User: What is the target, and where does the binder sit on it?

Expert: It is a Nudix hydrolase domain-containing protein from Cyanobacteriota, possibly just one domain of it. The binder is a nanobody, modelled against a helix and its neighbouring loops.

User: Here are the sequences, each numbered sequentially, with no antibody numbering scheme.

Target: MRSHKKYSYPQLSPTNIEDKDTKFPLQVALVIVYQEDNFLLQLRDNRSTIAYPDHWGLFGGHIESGETPEQALKRELVEEINYKVPNPMKFRVYNEPNITRYLYSSPLTVAIEQLVLQEGVDFGLVPVNMIKQGRCYSPKTDQVHPIGKVHRAILLDFFEYNLKQKENIMITSTHA

Starting nanobody: EVQLVESGGGLVQAGGSLRLSCVASGILIRDHAMAWYRQPPGNERDWVATIFRTATLYADSVKGRFTVSRDNAKNTLYLQMNSLEPEDTATYYCWDKRTRIWGQGTLVTVSS

Predicted structure:
């Protein structure tokens, strides 16, 4: 078997390395693509040079110069899985000292068989029960892999948010 | 060995058109996500357009004026640039996502 290919945290600008490694906080855009209680995640490569090797995580990437967070996530999803995510909805912004994460959500609007993973090991719809357990089986590796802790927390935040929205919709009964 | 070679740059009057080409060797581009970037003089490199299979996306600054396309038989990526403005002056680079290889760039100068 060939060695695992490099795959870092959703790819930064392809400019030379001295431009991006010194700017903090890093700005990233991520999207929660869902189908019912299942979430579209990717299994990252096992490389020593990337964050969270061999972990399931959200699609998205670094926000390039001149982009809004929405533009960045749309670009990244086309690049990573050949998916033009329509009208993503803002969810939350997660601020940490060294990284700001802009989170969006969208229902999956195509059959999963239409998606094509560019790099990485595997992808698929991960049930919320596996997210709660913090790990999920990968058919491509025939192994169970952990879900990145930060992305898992964000996914659970989103799941709880959706539960509350469903309750609000039931109460108002003006949905159409 | 993977190489990307851009061509088609040059001097053009504002309002004019150019078509850039990026010929790939060492890969078959049909299965690769590829992009055009540009670096204006004295500025950072900016994303311009991305193509993967049938999906295309554009930066707001070029939407409606630029078209990315490819010819799989020629293993070539194209950028058709119409209605050029002086602000489009830059070195244009072809980039391959999977290999992370850059071309050497082609200079486009748009005069007023």
């Amino acid at each position: 078997m060939r060695s695992h290919k490099k795959y870092s945290y959703p790819q930064l600008s392809p400019t030379n390395i001295e431009d991006k490694d010194t700017k903090f906080p890093l700005q990233v855009a991520l999207v929660i693509v869902y189908q019912e209680d299942n979430f579209l995640l990717q299994l990252r490569d096992n490389r020593s040079t990337i964050a969270y090797p061999d972990h399931w995580g959200l699609f998205g990437g670094h926000i390039e110069s001149g982009e809004t967070p929405e533009q960045a996530l749309k670009r990244e999803l086309v690049e990573e899985i050949n998916y033009k995510v329509p009208n993503p909805m803002k969810f939350r912004v997660y601020n940490e000292p060294n990284i700001t994460r802009y989170l969006y959500s969208s229902p999956l609007t195509v059959a999963i068989e239409q998606l094509v993973l560019q790099e990485g090991v595997d992808f698929g719809l991960v049930p919320v029960n596996m997210i709660k357990q913090g790990r999920c089986y990968s058919p491509k590796t025939d192994q169970v892999h952990p879900i990145g802790k930060v992305h898992r927390a964000i996914l659970l935040d989103f799941f709880e948010y959706n539960l509350k929205q469903k309750e609000n919709i039931m109460i108002t009964s003006t949905h159409a | 060995e993977v190489q990307l070679v851009e061509s088609g740059g040059g001097l053009v009057q504002a309002g004019g058109s150019l078509r850039l080409s990026c010929v790939a060797s060492g890969i078959l581009i049909r299965d690769h996500a590829m992009a055009w970037y540009r670096q204006p003089p004295g500025n950072e490199r900016d994303w311009v357009a991305t193509i993967f299979r049938t999906a295309t996306l554009y930066a707001d600054s070029v939407k409606g004026r630029f078209t990315v396309s490819r010819d799989n038989a020629k293993n070539t990526l194209y950028l058709q640039m119409n209605s050029l403005e002086p602000e489009d002056t830059a070195t244009y680079y072809c980039w391959d996502k999977r290999t992370r290889i850059w071309g050497q760039g082609t200079l486009v100068t748009v005069s007023s």

What is the site like?

Expert: The target's helix, around Gln71 to Ile81, mixes acidic, basic and nonpolar side chains. Nearby loops supply Asn82, Val116, Gln118 and Glu119. Every structure and binding outcome here comes from prediction, not measurement.

User: In the first round, would the nanobody mutation Arg98Lys hurt its grip on the target?

Expert: No, predicted binding holds steady. This CDR3 residue rests against the target's Gln118 as either arginine or lysine, both long and positive, though the binder's Phe52 loses contact with the target's Glu79. The starting sequence remains the working design.

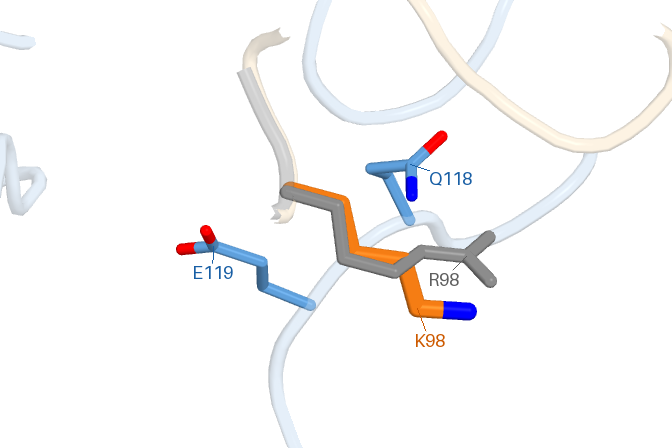
Arg98Lys near Gln118 and Glu119, with the old side chain gray, the new one orange and target residues blue. Throughout, dashed lines are the polar contacts of just the one model drawn; the text goes by what most predictions agree on, which may be fewer bonds.

User: Do Ala55His and Leu57Lys together improve recognition of the target?

Expert: No, predicted recognition worsens. In CDR2, Ala55 lies against the target's Val78 and Lys84, and Leu57 against its Lys74, Arg75 and Val78. The variant has no reliable placement. Crowding by histidine or repulsion of the new lysine could be responsible, but the two cannot be separated. Neither is kept.

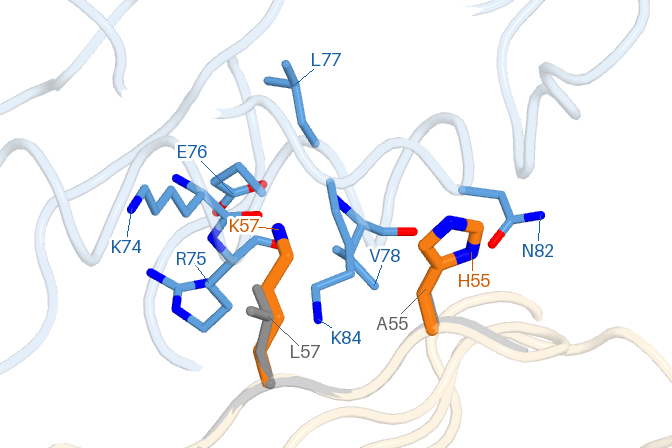
Ala55His and Leu57Lys overlaid on the earlier pose, near target Lys74, Arg75, Val78 and Lys84.

User: Would Arg98Ser make a stronger or a weaker candidate?

Expert: Neither; it is predicted to be about equivalent. The pose shifts, but serine still meets the target's Gln118, suggesting that this position needs neither length nor positive charge. The working design is unchanged.

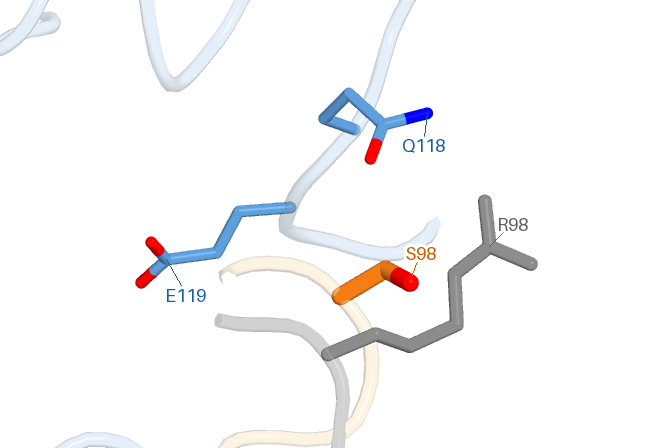
Arg98Ser beside target Gln118 and Glu119.

User: If Leu57Pro were made, would binding suffer?

Expert: Yes, it is expected to suffer. Leucine lies along the target's Lys74, Arg75 and Val78, whereas the proline variant cannot be placed with confidence. Proline restricts the backbone and lacks an amide hydrogen, so it may distort this end of CDR2. Leucine stays.

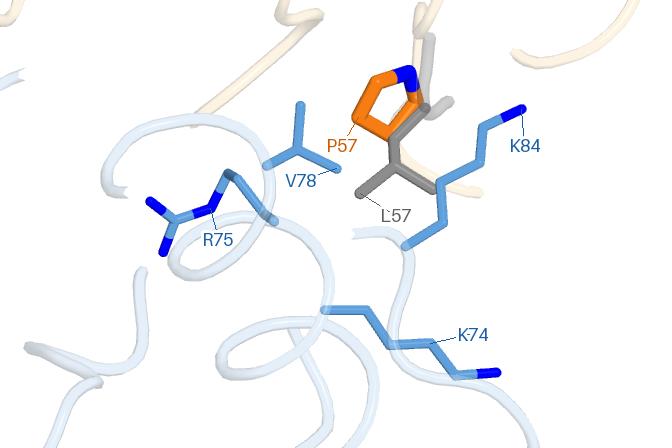
Leu57Pro near target Lys74, Arg75, Val78 and Lys84.

User: Suppose Leu28Ala and Lys97Arg were present. Would this be a poorer binder?

Expert: No, a better one, by prediction. Position 28 in CDR1 makes no consistent target contact before or after. In CDR3, Lys97 forms salt bridges with the target's Glu76 and Glu79; arginine keeps these and adds Glu80, despite lying near the target's positive Arg75. Its broad guanidinium group plausibly suits this acidic cluster, although the round does not isolate either mutation. Both enter the working design.

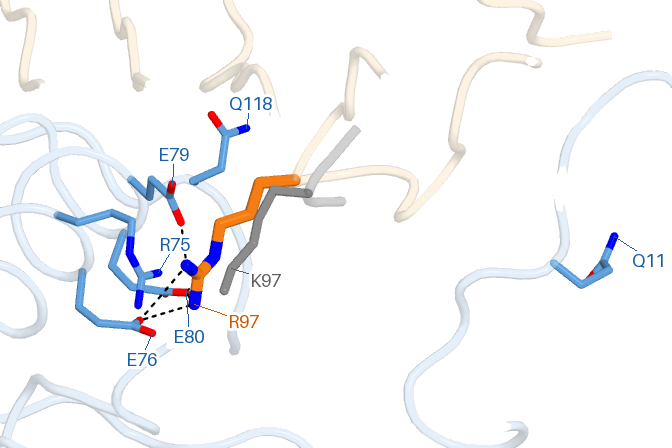
Lys97Arg among target Arg75, Glu76, Glu79 and Glu80.

User: Would adding Arg98Leu hurt the binder's grip?

Expert: No, the modelled grip improves. Leucine only grazes the target's Gln118, where arginine packs against it, and the binder's Arg97 loses its packing against Glu80. These contacts do not explain the gain. Leu98 is carried forward.

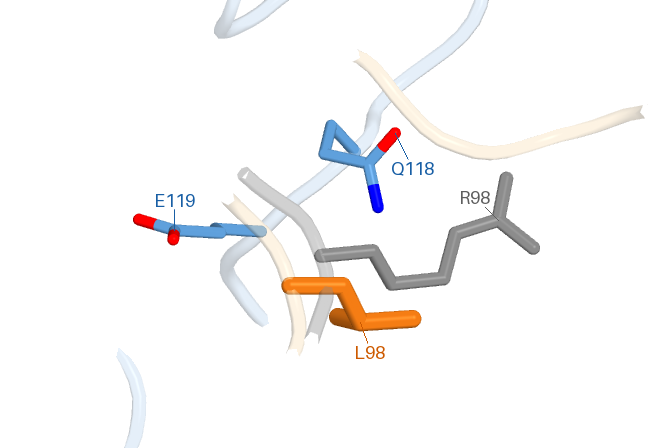
Arg98Leu beside target Gln118 and Glu119.

User: Do Ala35Val and Leu57Thr confer better recognition?

Expert: No, predicted recognition is far worse. Ala35 just brushes the target's Glu79, and Leu57 lies on the helix at Lys74, Arg75 and Val78. The variant finds no dependable pose. Both new residues branch close to the backbone and might fit awkwardly, but either could be responsible. Both are dropped.

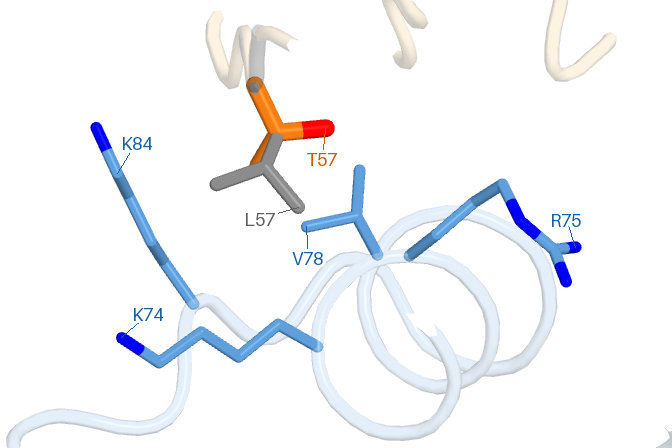
Leu57Thr overlaid on the earlier pose, near target Lys74, Arg75, Val78 and Lys84.

User: Would Phe52Gly with Arg97Lys be a stronger or a weaker candidate?

Expert: Weaker, the prediction suggests. Phe52 in CDR2 spreads over the target's Val78, Glu79, Ile81, Asn82, Val116 and Gln118, while glycine only skims Val78 and Asn82. Arg97, which in the working design also reaches Glu119, gives way to a lysine that keeps the salt bridges except that to Glu80.

The pose shifts, adding backbone hydrogen bonds from the binder's Asp31 to Gln118 and from its Arg53 and Thr54 to Asn82. These apparently cannot make up for the combined losses, so neither mutation is kept.

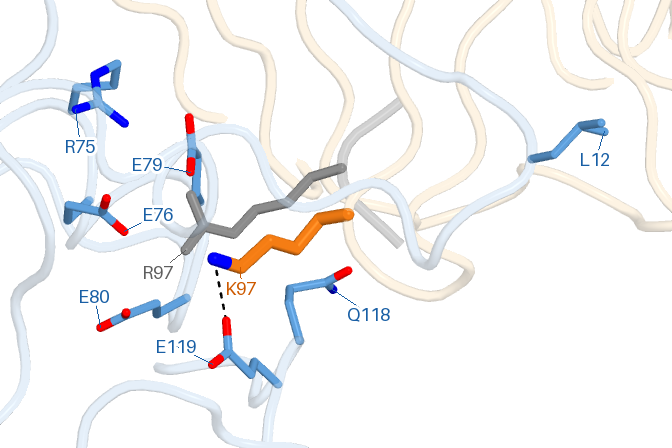
Arg97Lys near target Glu76, Glu79, Glu80 and Glu119.

User: If Arg100Glu were made, would binding suffer?

Expert: Yes, severely, according to the prediction. Arg100 in CDR3 forms a salt bridge with the target's Glu119, although it also sits near the target's Arg47. With glutamate, no trustworthy pose emerges. Reversing the charge probably turns attraction to Glu119 into repulsion. Arg100 stays.

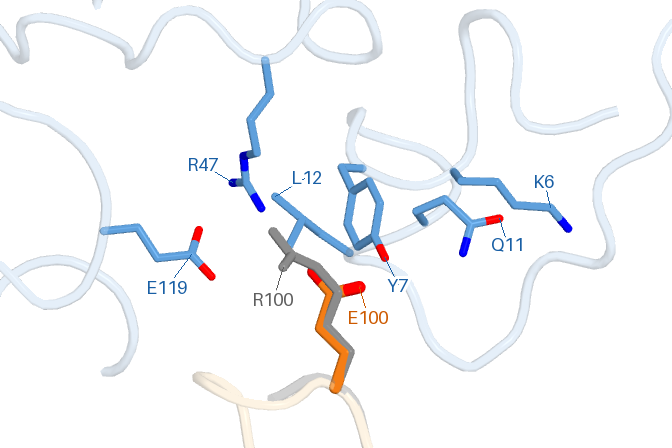
Arg100Glu overlaid on the earlier pose, near target Arg47 and Glu119.

User: Suppose Phe52Val were present. Would the nanobody become a poorer binder?

Expert: Yes, a far poorer one in the model, with no well-defined placement. Valine is hydrophobic, but probably too short to span the target surface from Val78 to Val116 and Gln118 as the ring does. Phe52 is retained.

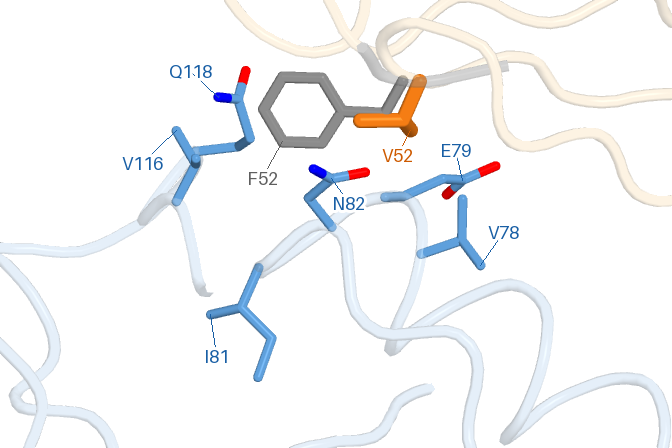
Phe52Val facing target Val78, Glu79, Ile81, Asn82, Val116 and Gln118.

User: Would Asp31Tyr and Arg100Asn hurt the grip?

Expert: Yes, they are predicted to weaken it greatly, leaving the pose uncertain. Asp31 in CDR1 has only marginal contact with the target's Gln118, and neutral asparagine cannot replace Arg100's salt bridge to Glu119. That fits the result with glutamate at 100, though the bulky tyrosine may contribute too. Neither is adopted.

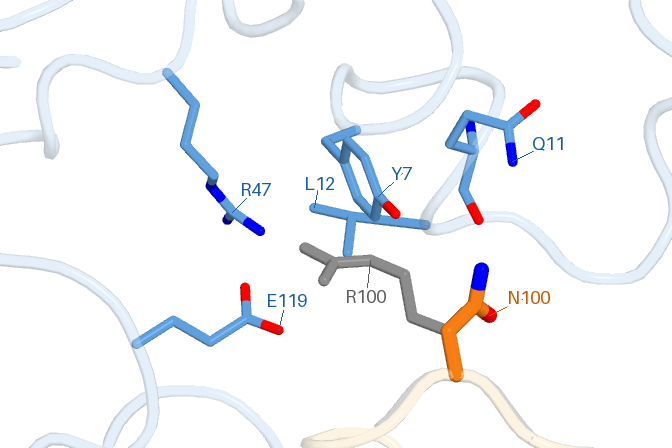
Arg100Asn overlaid on the earlier pose, near target Arg47 and Glu119.

User: Does Leu57Ala confer improved recognition?

Expert: Yes, predicted recognition improves greatly. Alanine gives up leucine's contacts with the target's Lys74 and Arg75 but keeps Val78. The binder's Thr56 loses a backbone hydrogen bond to Lys84, while its Thr54 and Ala55 gain hydrogen bonds to the target's Asn82.

A small side chain may let CDR2 settle against Asn82, without the bulk of lysine, the backbone constraint of proline or the branching of threonine. Ala57 joins the working design.

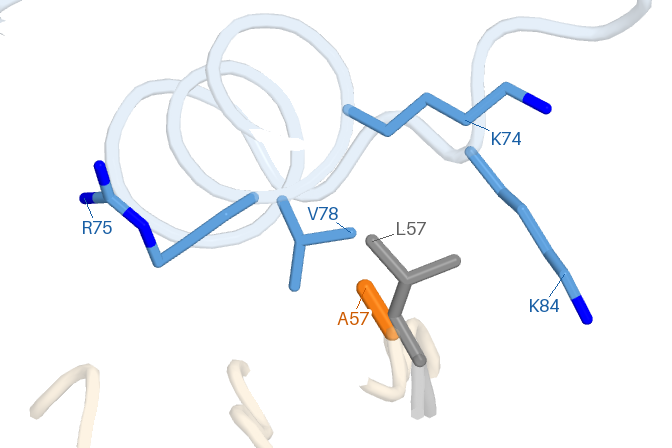
Leu57Ala near target Lys74, Arg75, Val78 and Lys84.

User: Would Thr50Arg make a stronger or a weaker candidate?

Expert: Much weaker, the prediction indicates. Thr50 in CDR2 nestles against the target's Val78 and Glu79 and hydrogen-bonds to the latter. The arginine variant has no convincing pose. A positive charge might seem to suit Glu79, but there is probably no room for so long a side chain. Thr50 stays.

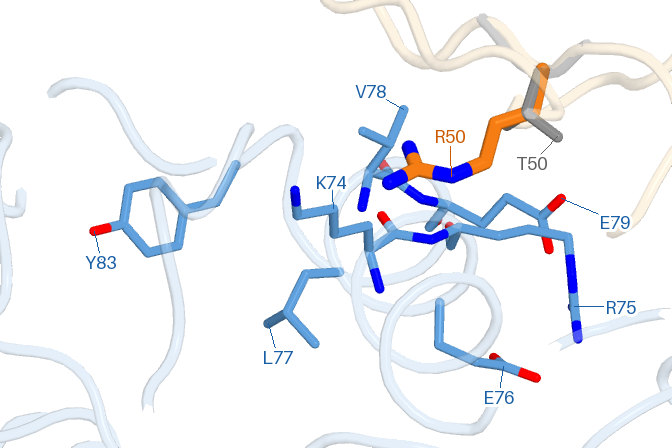
Thr50Arg overlaid on the earlier pose, near target Arg75, Val78 and Glu79.

User: If Phe52Arg were made, would binding suffer?

Expert: Yes, predicted binding suffers badly, and the placement becomes unreliable. Phenylalanine covers a partly nonpolar patch including the target's Val78, Ile81 and Val116. A flexible, charged arginine is presumably a poor substitute there, even with Glu79 nearby. The mutation is discarded.

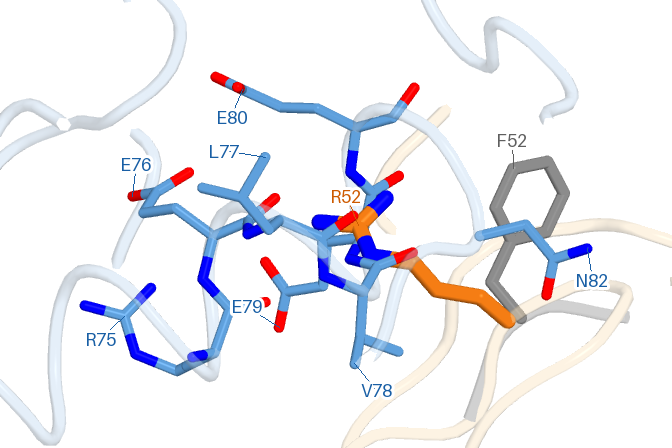
Phe52Arg overlaid on the earlier pose, near target Val78, Glu79 and Asn82.

User: Suppose Ala33Gly and Leu98Tyr were present. Would this be a poorer binder?

Expert: Yes, it is predicted to be far poorer. Glycine at 33 in CDR1 keeps the backbone hydrogen bond to the target's Gln118 but loses alanine's packing on Glu79 and Gln118. Tyrosine at 98 brushes Gln118, as leucine does, and also the target's Arg47.

Elsewhere, the binder's Trp47 gains contact with Glu67 and its Phe52 with Glu80 and Leu117. However, its Tyr37 leaves Pro14, and both Arg53's packing and a Thr54 hydrogen bond at Asn82 disappear. Losing alanine's methyl group may loosen the fit, but tyrosine could matter too. Neither is kept.

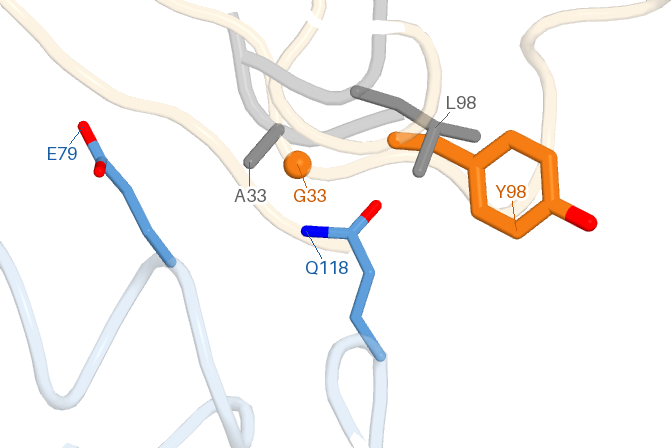
Ala33Gly and Leu98Tyr with target Glu79 and Gln118.

User: Would Phe52Leu hurt the binder's grip?

Expert: Yes, the predicted grip weakens sharply, with no credible pose. Leucine is larger than valine but still lacks the flat ring that lies across the target's Val78, Asn82 and Val116. Hydrophobicity alone seems insufficient, and Phe52 stays.

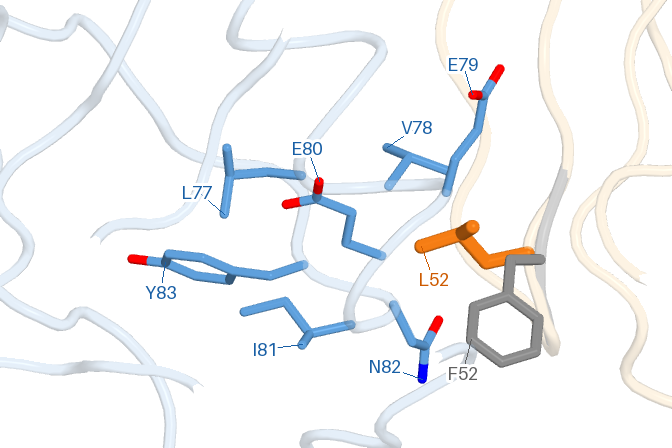
Phe52Leu overlaid on the earlier pose, near target Val78, Glu79, Ile81 and Asn82.

User: Which design comes out best overall?

Expert: The one carrying Leu28Ala, Leu57Ala, Lys97Arg and Arg98Leu. It is predicted to bind far better than the start, with a confidently modelled interface.

Its sequence is: EVQLVESGGGLVQAGGSLRLSCVASGIAIRDHAMAWYRQPPGNERDWVATIFRTATAYADSVKGRFTVSRDNAKNTLYLQMNSLEPEDTATYYCWDRLTRIWGQGTLVTVSS

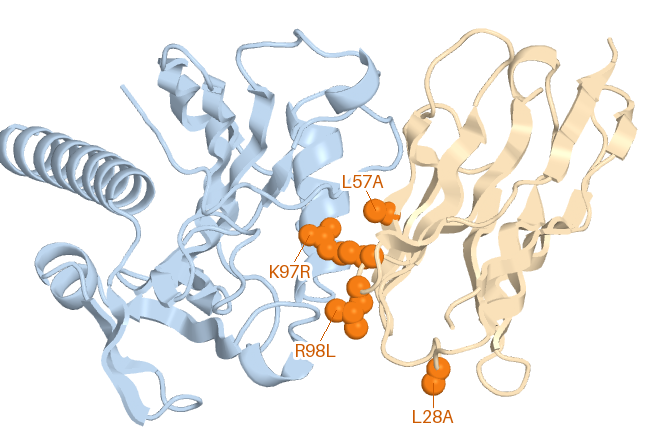
The final complex, with the target pale blue, the binder pale orange and side chains that differ from the start as orange spheres.

User: What does this target want from a binder?

Expert: The predictions favor a close-fitting CDR2, with phenylalanine at 52 over the target's Val78, Ile81 and Val116, compact threonine at 50 hydrogen-bonding to Glu79, and alanine at 57. Alongside, the binder's Thr54 and Ala55 hydrogen-bond to Asn82, and its Ala33 fits against Glu79 and Gln118.

In CDR3 they favor positive charge: Arg100 facing the target's Glu119, and Arg97 among Glu76, Glu79, Glu80 and Glu119, though arginine's advantage over lysine is never isolated. Position 98 is more tolerant, with leucine doing best. The framework adds modelled contacts that no round tests, including the binder's Tyr37 with Glu64, Glu44 with Lys23 and Asp60 with Gln71.

The predictions argue against replacing the ring at 52, putting a long side chain at 50, proline or bulk at 57, or an acidic residue at 100. A nearby opposite charge or a larger side chain helps only if it appears to fit.